# Editing a nanobody against a bacterial UBP-type domain-containing protein

Target, a bacterial UBP-type domain-containing protein: MSQSLCEHLLDVDNVVTSKTHVCEECVKTNGEWVHLRVCQTCGATLCCDDSPSQHMTKHFHATGHPVIASAEPGERWLWCNKDEIMAQY

Starting nanobody, numbered sequentially along the chain: ELQLVESGGGLVQAGGSLTVSCAASGFTFSDYLTGWSRQAPGKERELVAYINRRGIIYYEDTVKGRFTISRDNAKNTLYLQMNSLKPEDTAMYYCARYKNYDPYSGYWGQGTQVTVSG

Folding the sequences together gives this model.
Amino acid sequence: MSQSLCEHLLDVDNVVTSKTHVCEECVKTNGEWVHLRVCQTCGATLCCDDSPSQHMTKHFHATGHPVIASAEPGERWLWCNKDEIMAQY
Amino acid sequence: ELQLVESGGGLVQAGGSLTVSCAASGFTFSDYLTGWSRQAPGKERELVAYINRRGIIYYEDTVKGRFTISRDNAKNTLYLQMNSLKPEDTAMYYCARYKNYDPYSGYWGQGTQVTVSG
């Protein structure tokens, strides 16, 4: 069976992009990150799971917000943490 | 110790087929989001296909219908069958164990080169 989009991915009308271009939690502690993601529910820009602090995953556990997008140049993908399904756009 | 070892790459003609495989040690494929990524010279690594922990499979649009990912849990081995190969499929192919909350973060093997001529 081919991949189907989950309802959380289907709810994303316009992909929210990063306004800050930093991990908004890492900067509070002079921390470092590898790559950035953007929460599609609240717009927070937070670091990826290759980063020491893994702030986007902490954000998911704290809020339940299901969908992130990459904030890296040239990357056009969404990921649903609840259903573990990706969509490219 | 976590290890991912890719094999099966080579030179093939356009329109041809090739299967690459990945043997894992230190973890079980079915417990993680796992898959294949590729990197062409001068380009960033891109996701090709994955199998998530529920067995749901994703394919990148340019390979959908041509590539098949599969998993042999008894051998703890991941496969990518590539059919109808095109020169633009030329890349180093990496097996990955992704972090379950971030599909571009994870652990990678050393890769196996696939070169499509013609």

All structures and effects on binding here are computed, not measured.

## Variant 1

Predicted binding after Y58→W is about the same. In the binder's CDR2, Y58 rests against target Q3, M86 and Q88 and hydrogen-bonds to Q88. Tryptophan loses that bond and the Q3 contact but still covers M86 and Q88, so an aromatic face may be enough here. The starting design remains the baseline.

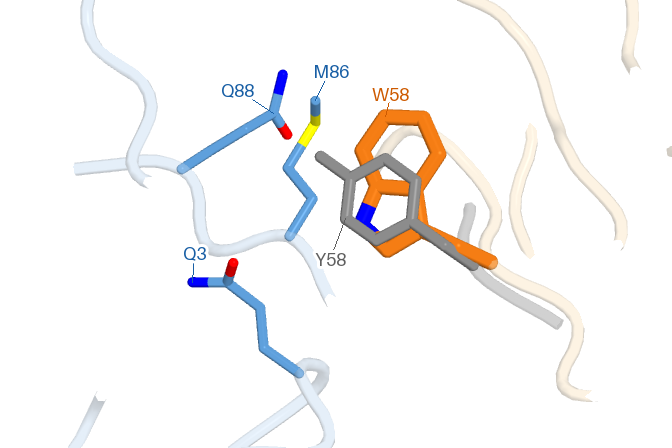
Y58→W, with the old side chain gray, the new one orange, and target Q3, M86 and Q88 blue. These views use one predicted model apiece and draw its polar contacts as dashes; a bond that most other predictions lack is treated as absent in the text.

## Variant 2

The R54→K variant shows essentially unchanged predicted binding. R54, in CDR2, forms a salt bridge with target D83 and a hydrogen bond to the backbone of target K82. Lysine preserves the positive charge, but its modelled placement is too uncertain to assign contacts. The baseline keeps arginine.

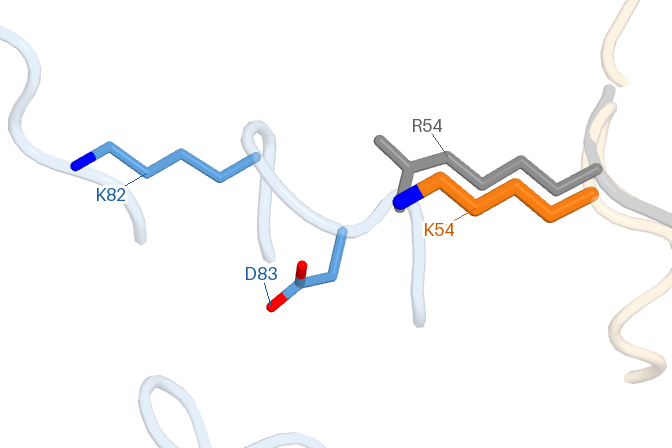
R54→K beside target K82 and D83.

## Variant 3

Binding is computed for G106→Y, which helps. This CDR3 glycine donates a backbone hydrogen bond to target D50, whereas tyrosine only grazes that residue. Elsewhere in the loop, N100 settles against target D49 and the Y101 backbone bonds to target D49 and W79, while K99 and D102 lose their bonds to the D49 backbone. The benefit may therefore come from a rearranged loop. Y106 enters the baseline.

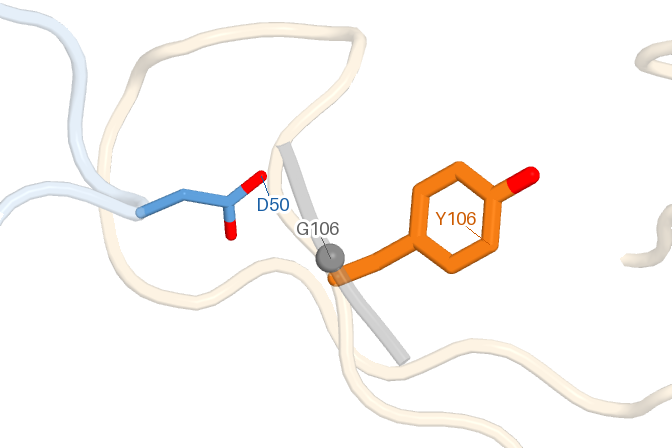
G106→Y beside target D50.

## Variant 4

I read R54→K, now alongside Y106, as a non-event for predicted binding. Arginine and lysine each form a salt bridge with target D83, which suggests that either positive group serves. The edit is not kept.

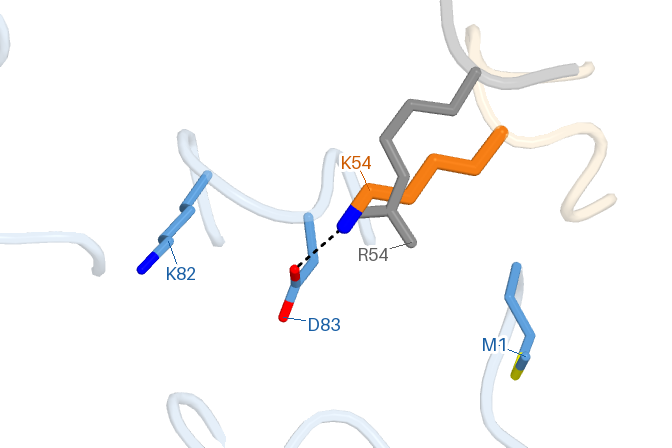
R54→K with target M1, K82 and D83.

## Variant 5

N52→L/Y58→L/N100→R/D102→N greatly weakens predicted binding. In the baseline's CDR2, N52 bonds to the target's D83 backbone and lies against E84, while Y58 touches target Q3. In CDR3, N100 contacts target D49 and T57, and D102 pairs with target R37. The variant has no reliable docking position, and these four edits cannot be judged separately here. None is kept.

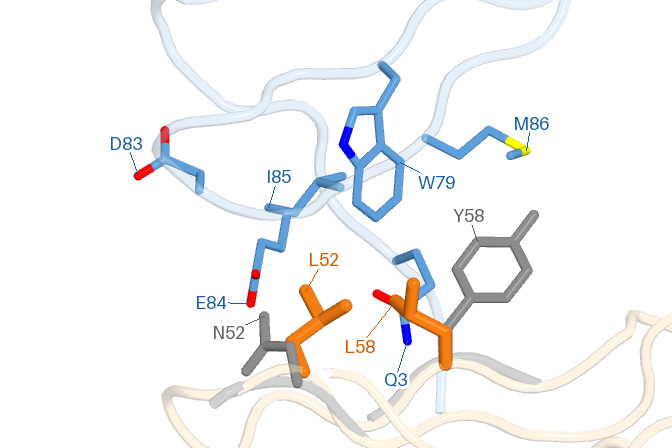
Y58→L and N52→L laid onto the earlier design's pose, near target Q3, D83, E84 and M86.

## Variant 6

Predicted binding after N100→R alone is far weaker. Asparagine fits against target D49 and T57, and with arginine the binding position becomes uncertain. A positive charge might seem to suit D49, but the long side chain may not fit. This edit could by itself account for the loss in variant 5. N100 stays.

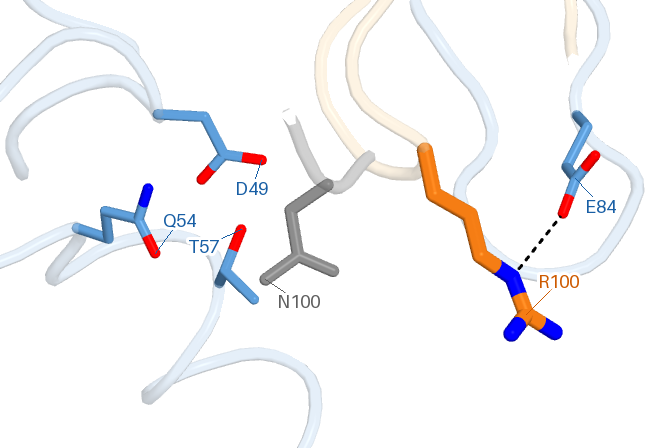
N100→R with target D49, Q54, T57 and E84.

## Variant 7

The L33→R variant shows sharply reduced binding in the model. L33, in CDR1, makes a nonpolar contact with target W79, and no dependable arrangement emerges with arginine. Burying a charge at this hydrophobic spot is a plausible cost. The baseline keeps leucine.

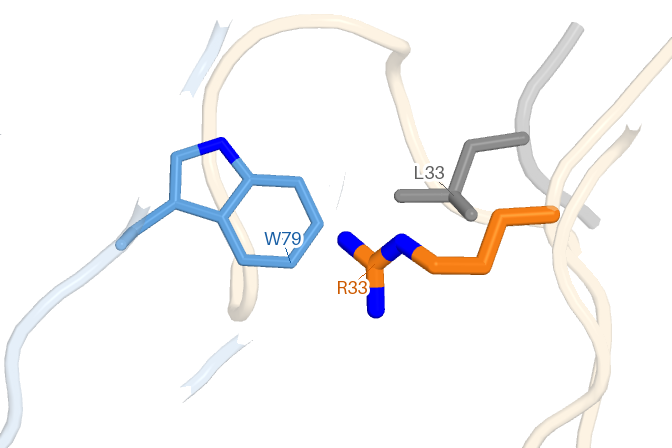
L33→R beside target W79.

## Variant 8

Binding is modelled for N100→G, which hurts it badly. Glycine removes the side chain that meets target D49 and T57, and the complex is left poorly defined. Since arginine also fares badly, this position may need a side chain of modest size, though glycine could also loosen CDR3. The edit is dropped.

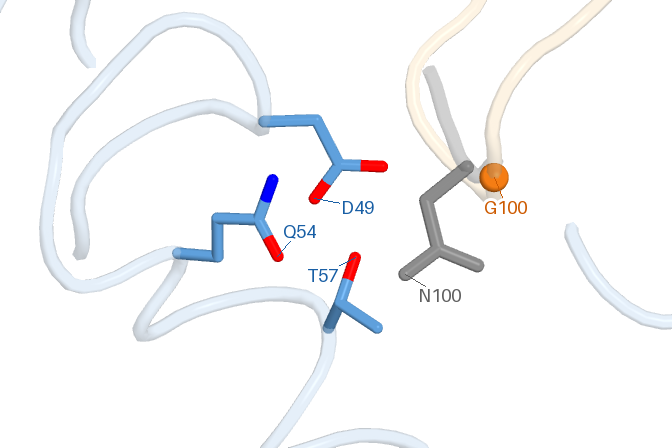
N100→G with target D49, Q54 and T57.

## Variant 9

As I see it, L33→N/Y50→F/N100→H/Y101→V is a large loss for predicted binding. Binder L33 and Y50 (CDR2) both lean on target W79, and Y50 bonds to the target's E84 backbone. Y101, in CDR3, lies across target T57, F60, H61 and N81. The edits make position 33 polar, remove the Y50 hydroxyl, enlarge N100 and take away the Y101 ring. Any of these could matter, and the new contacts are unresolved. The baseline stands.

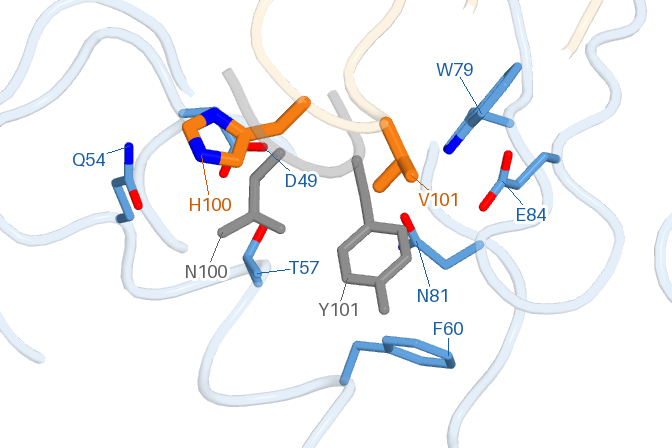
Y101→V and N100→H near target D49, T57, F60, W79 and N81.

## Variant 10

D102→R severely weakens predicted binding. The binder's aspartate forms a salt bridge with target R37 and also contacts target D49. The variant cannot be placed with confidence, but reversing the charge would be expected to turn attraction to R37 into repulsion. D102 stays.

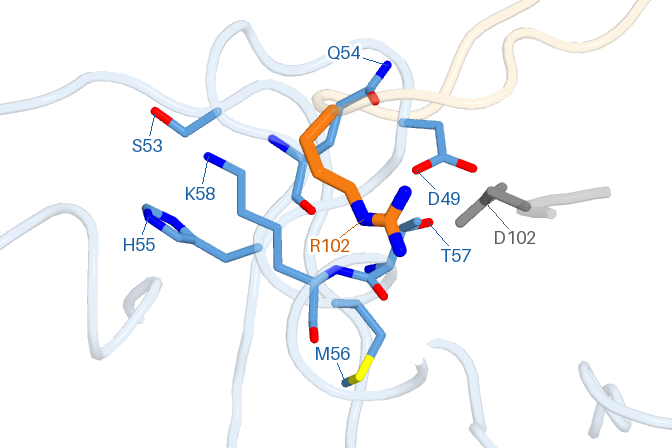
D102→R laid onto the earlier design's pose, near target D49, Q54 and T57.

## Variant 11

Computed binding after R54→K/Y58→F/D102→N/Y104→E is much weaker. Asparagine lacks the charge that pairs with target R37, and glutamate puts a charge where the CDR3 tyrosine meets target W77 and M86. The other two edits, facing target D83 and Q3, are more conservative. With no trustworthy geometry and four simultaneous edits, the cause remains open. All are dropped.

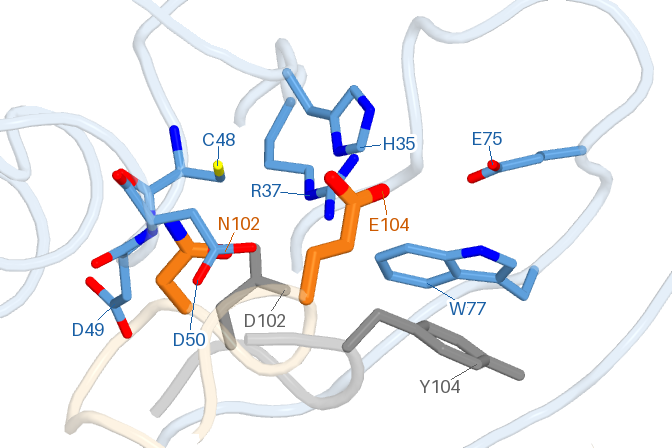
Y104→E and D102→N laid onto the earlier design's pose, near target R37, D49, E75 and W77.

## Variant 12

The F29→I/R54→K/K99→S/Y104→G variant shows greatly improved predicted binding. Position 29, in CDR1, has no consistent target contact before or after. Position 54 exchanges its salt bridge with target D83 for a bond to the K82 backbone. In CDR3, K99 gives up a salt bridge with target D50, and the shorter serine sits against target D49 and hydrogen-bonds to it. Glycine at 104 loses the ring's packing against target W77 and M86, and only brushes R37, D50 and W77.

Neighbouring contacts shift too. Binder Y50 moves from target W79 to M86, and Y50 and N52 lose bonds to the target backbone at E84 and D83, respectively. Binder D102 gains a bond to the target's D49 backbone, despite bringing two negative charges close. All four edits enter the baseline, with their individual shares unresolved by this variant.

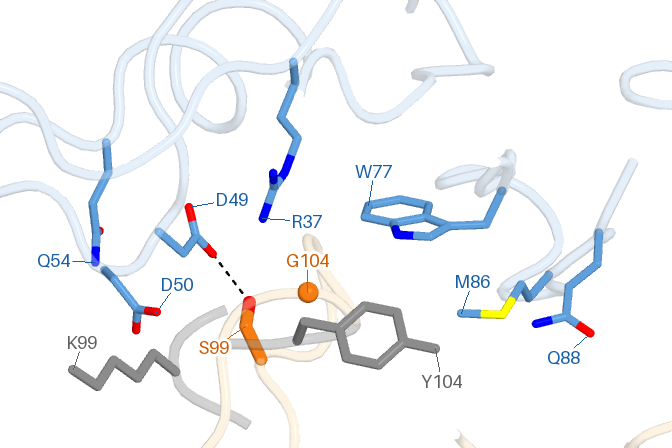
Y104→G and K99→S near target R37, D49, D50, W77 and M86.

## Variant 13

Binding is computed for the reversal G104→Y, which hurts it greatly. Tyrosine again covers target W77 and M86, binder Y50 regains target W79, and the charge of binder D102 no longer crowds target D49. These changes look favorable and do not explain the loss. The reversal does isolate glycine as important in this background, perhaps because it allows a loop shape that tyrosine resists. G104 stays.

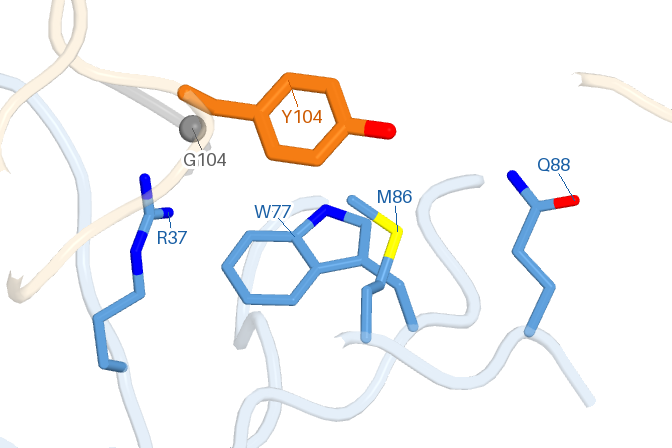
G104→Y with target R37, W77, M86 and Q88.

## Variant 14

I take R53→Y to be a loss for predicted binding. The CDR2 arginine forms a salt bridge with target E84, which tyrosine replaces with packing and a hydrogen bond. Binder N52 also switches its bond from the backbone of E84 to its side chain. Neutral contacts apparently do not make up for the charge pair, and the baseline keeps R53.

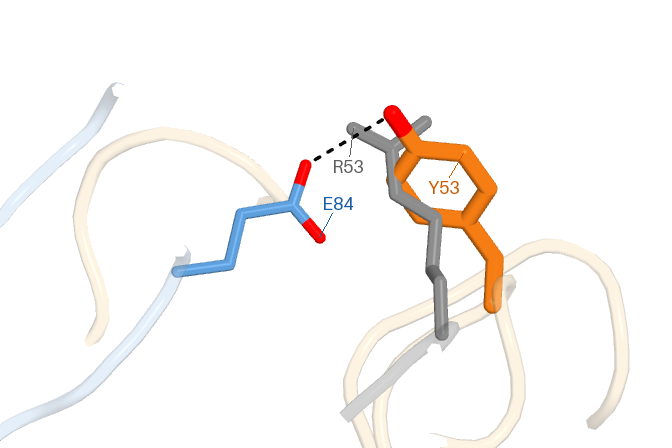
R53→Y beside target E84.

## Variant 15

Y106→H weakens modelled binding by a wide margin. The tyrosine only skims target D50, and histidine leaves the binder's placement in doubt. So slight a contact does not explain so large a loss. The edit is dropped.

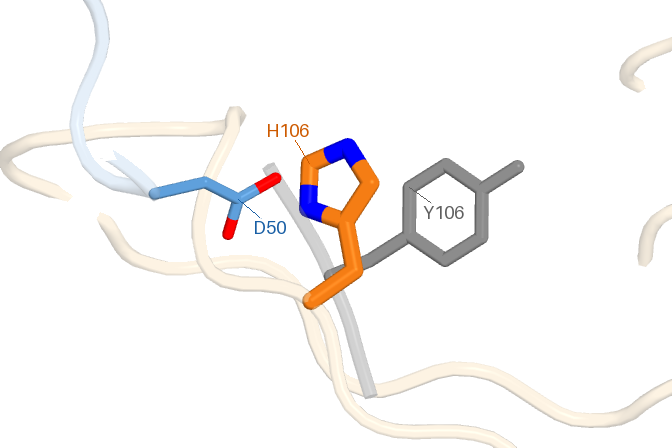
Y106→H laid onto the earlier design's pose, beside target D50.

## Variant 16

Predicted binding after Y106→G is stronger. Glycine replaces a glancing contact with the original backbone hydrogen bond to target D50. Because the opposite edit helps in variant 3, the preference seems to depend on the surrounding sequence, possibly S99 and G104 in the same loop. G106 enters the baseline.

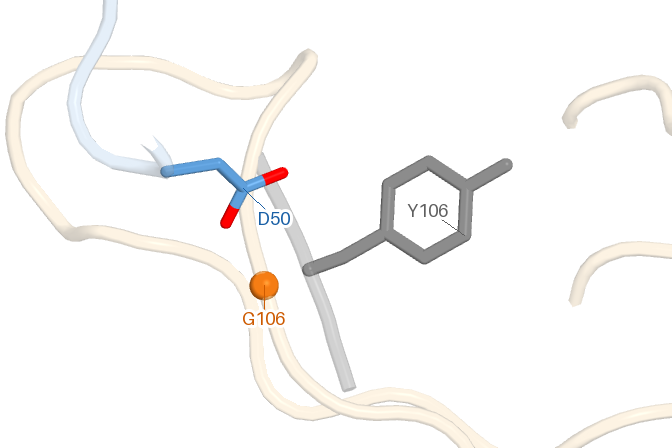
Y106→G beside target D50.

## The resulting design and the target's preferences

The best design overall carries F29→I/R54→K/K99→S/Y104→G. Its interface is confidently modelled, and its predicted binding is far better than that of the starting design.

Final sequence: ELQLVESGGGLVQAGGSLTVSCAASGFTISDYLTGWSRQAPGKERELVAYINRKGIIYYEDTVKGRFTISRDNAKNTLYLQMNSLKPEDTAMYYCARYSNYDPGSGYWGQGTQVTVSG

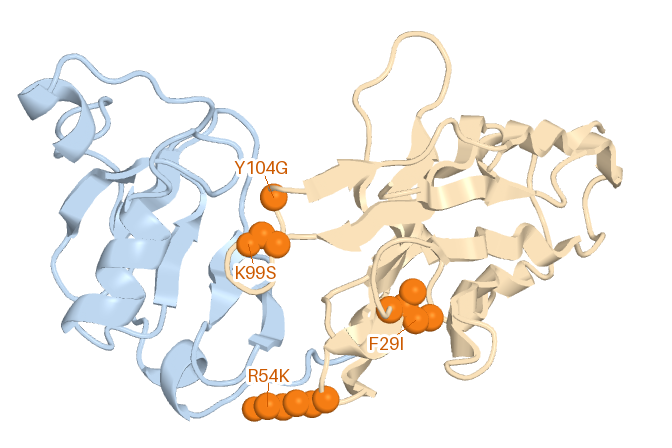
The whole final complex, with the target pale blue, the binder pale orange and side chains that differ from the start as orange spheres.

The predictions favor nonpolar cover for target W77, W79, I85 and M86, shared among binder L33, L47, Y50, I56, Y58 and P103, with tryptophan also tolerated at 58. Binder Y101 lays an aromatic ring against target T57, F60, H61 and N81, though it is never edited alone. Opposite charges are favored where binder R53 meets target E84 and binder D102 meets target R37, while position 54 accepts arginine or lysine.

Around target D49 and D50, the predictions favor a CDR3 with small residues: S99, S105 and G106 supply hydrogen bonds, and glycine at 104 outperforms tyrosine despite touching less. They argue against arginine at binder positions 33, 100 and 102, glycine at 100, tyrosine at 53 and histidine at 106. The choice between glycine and tyrosine at 106 is worth revisiting whenever the rest of the loop changes.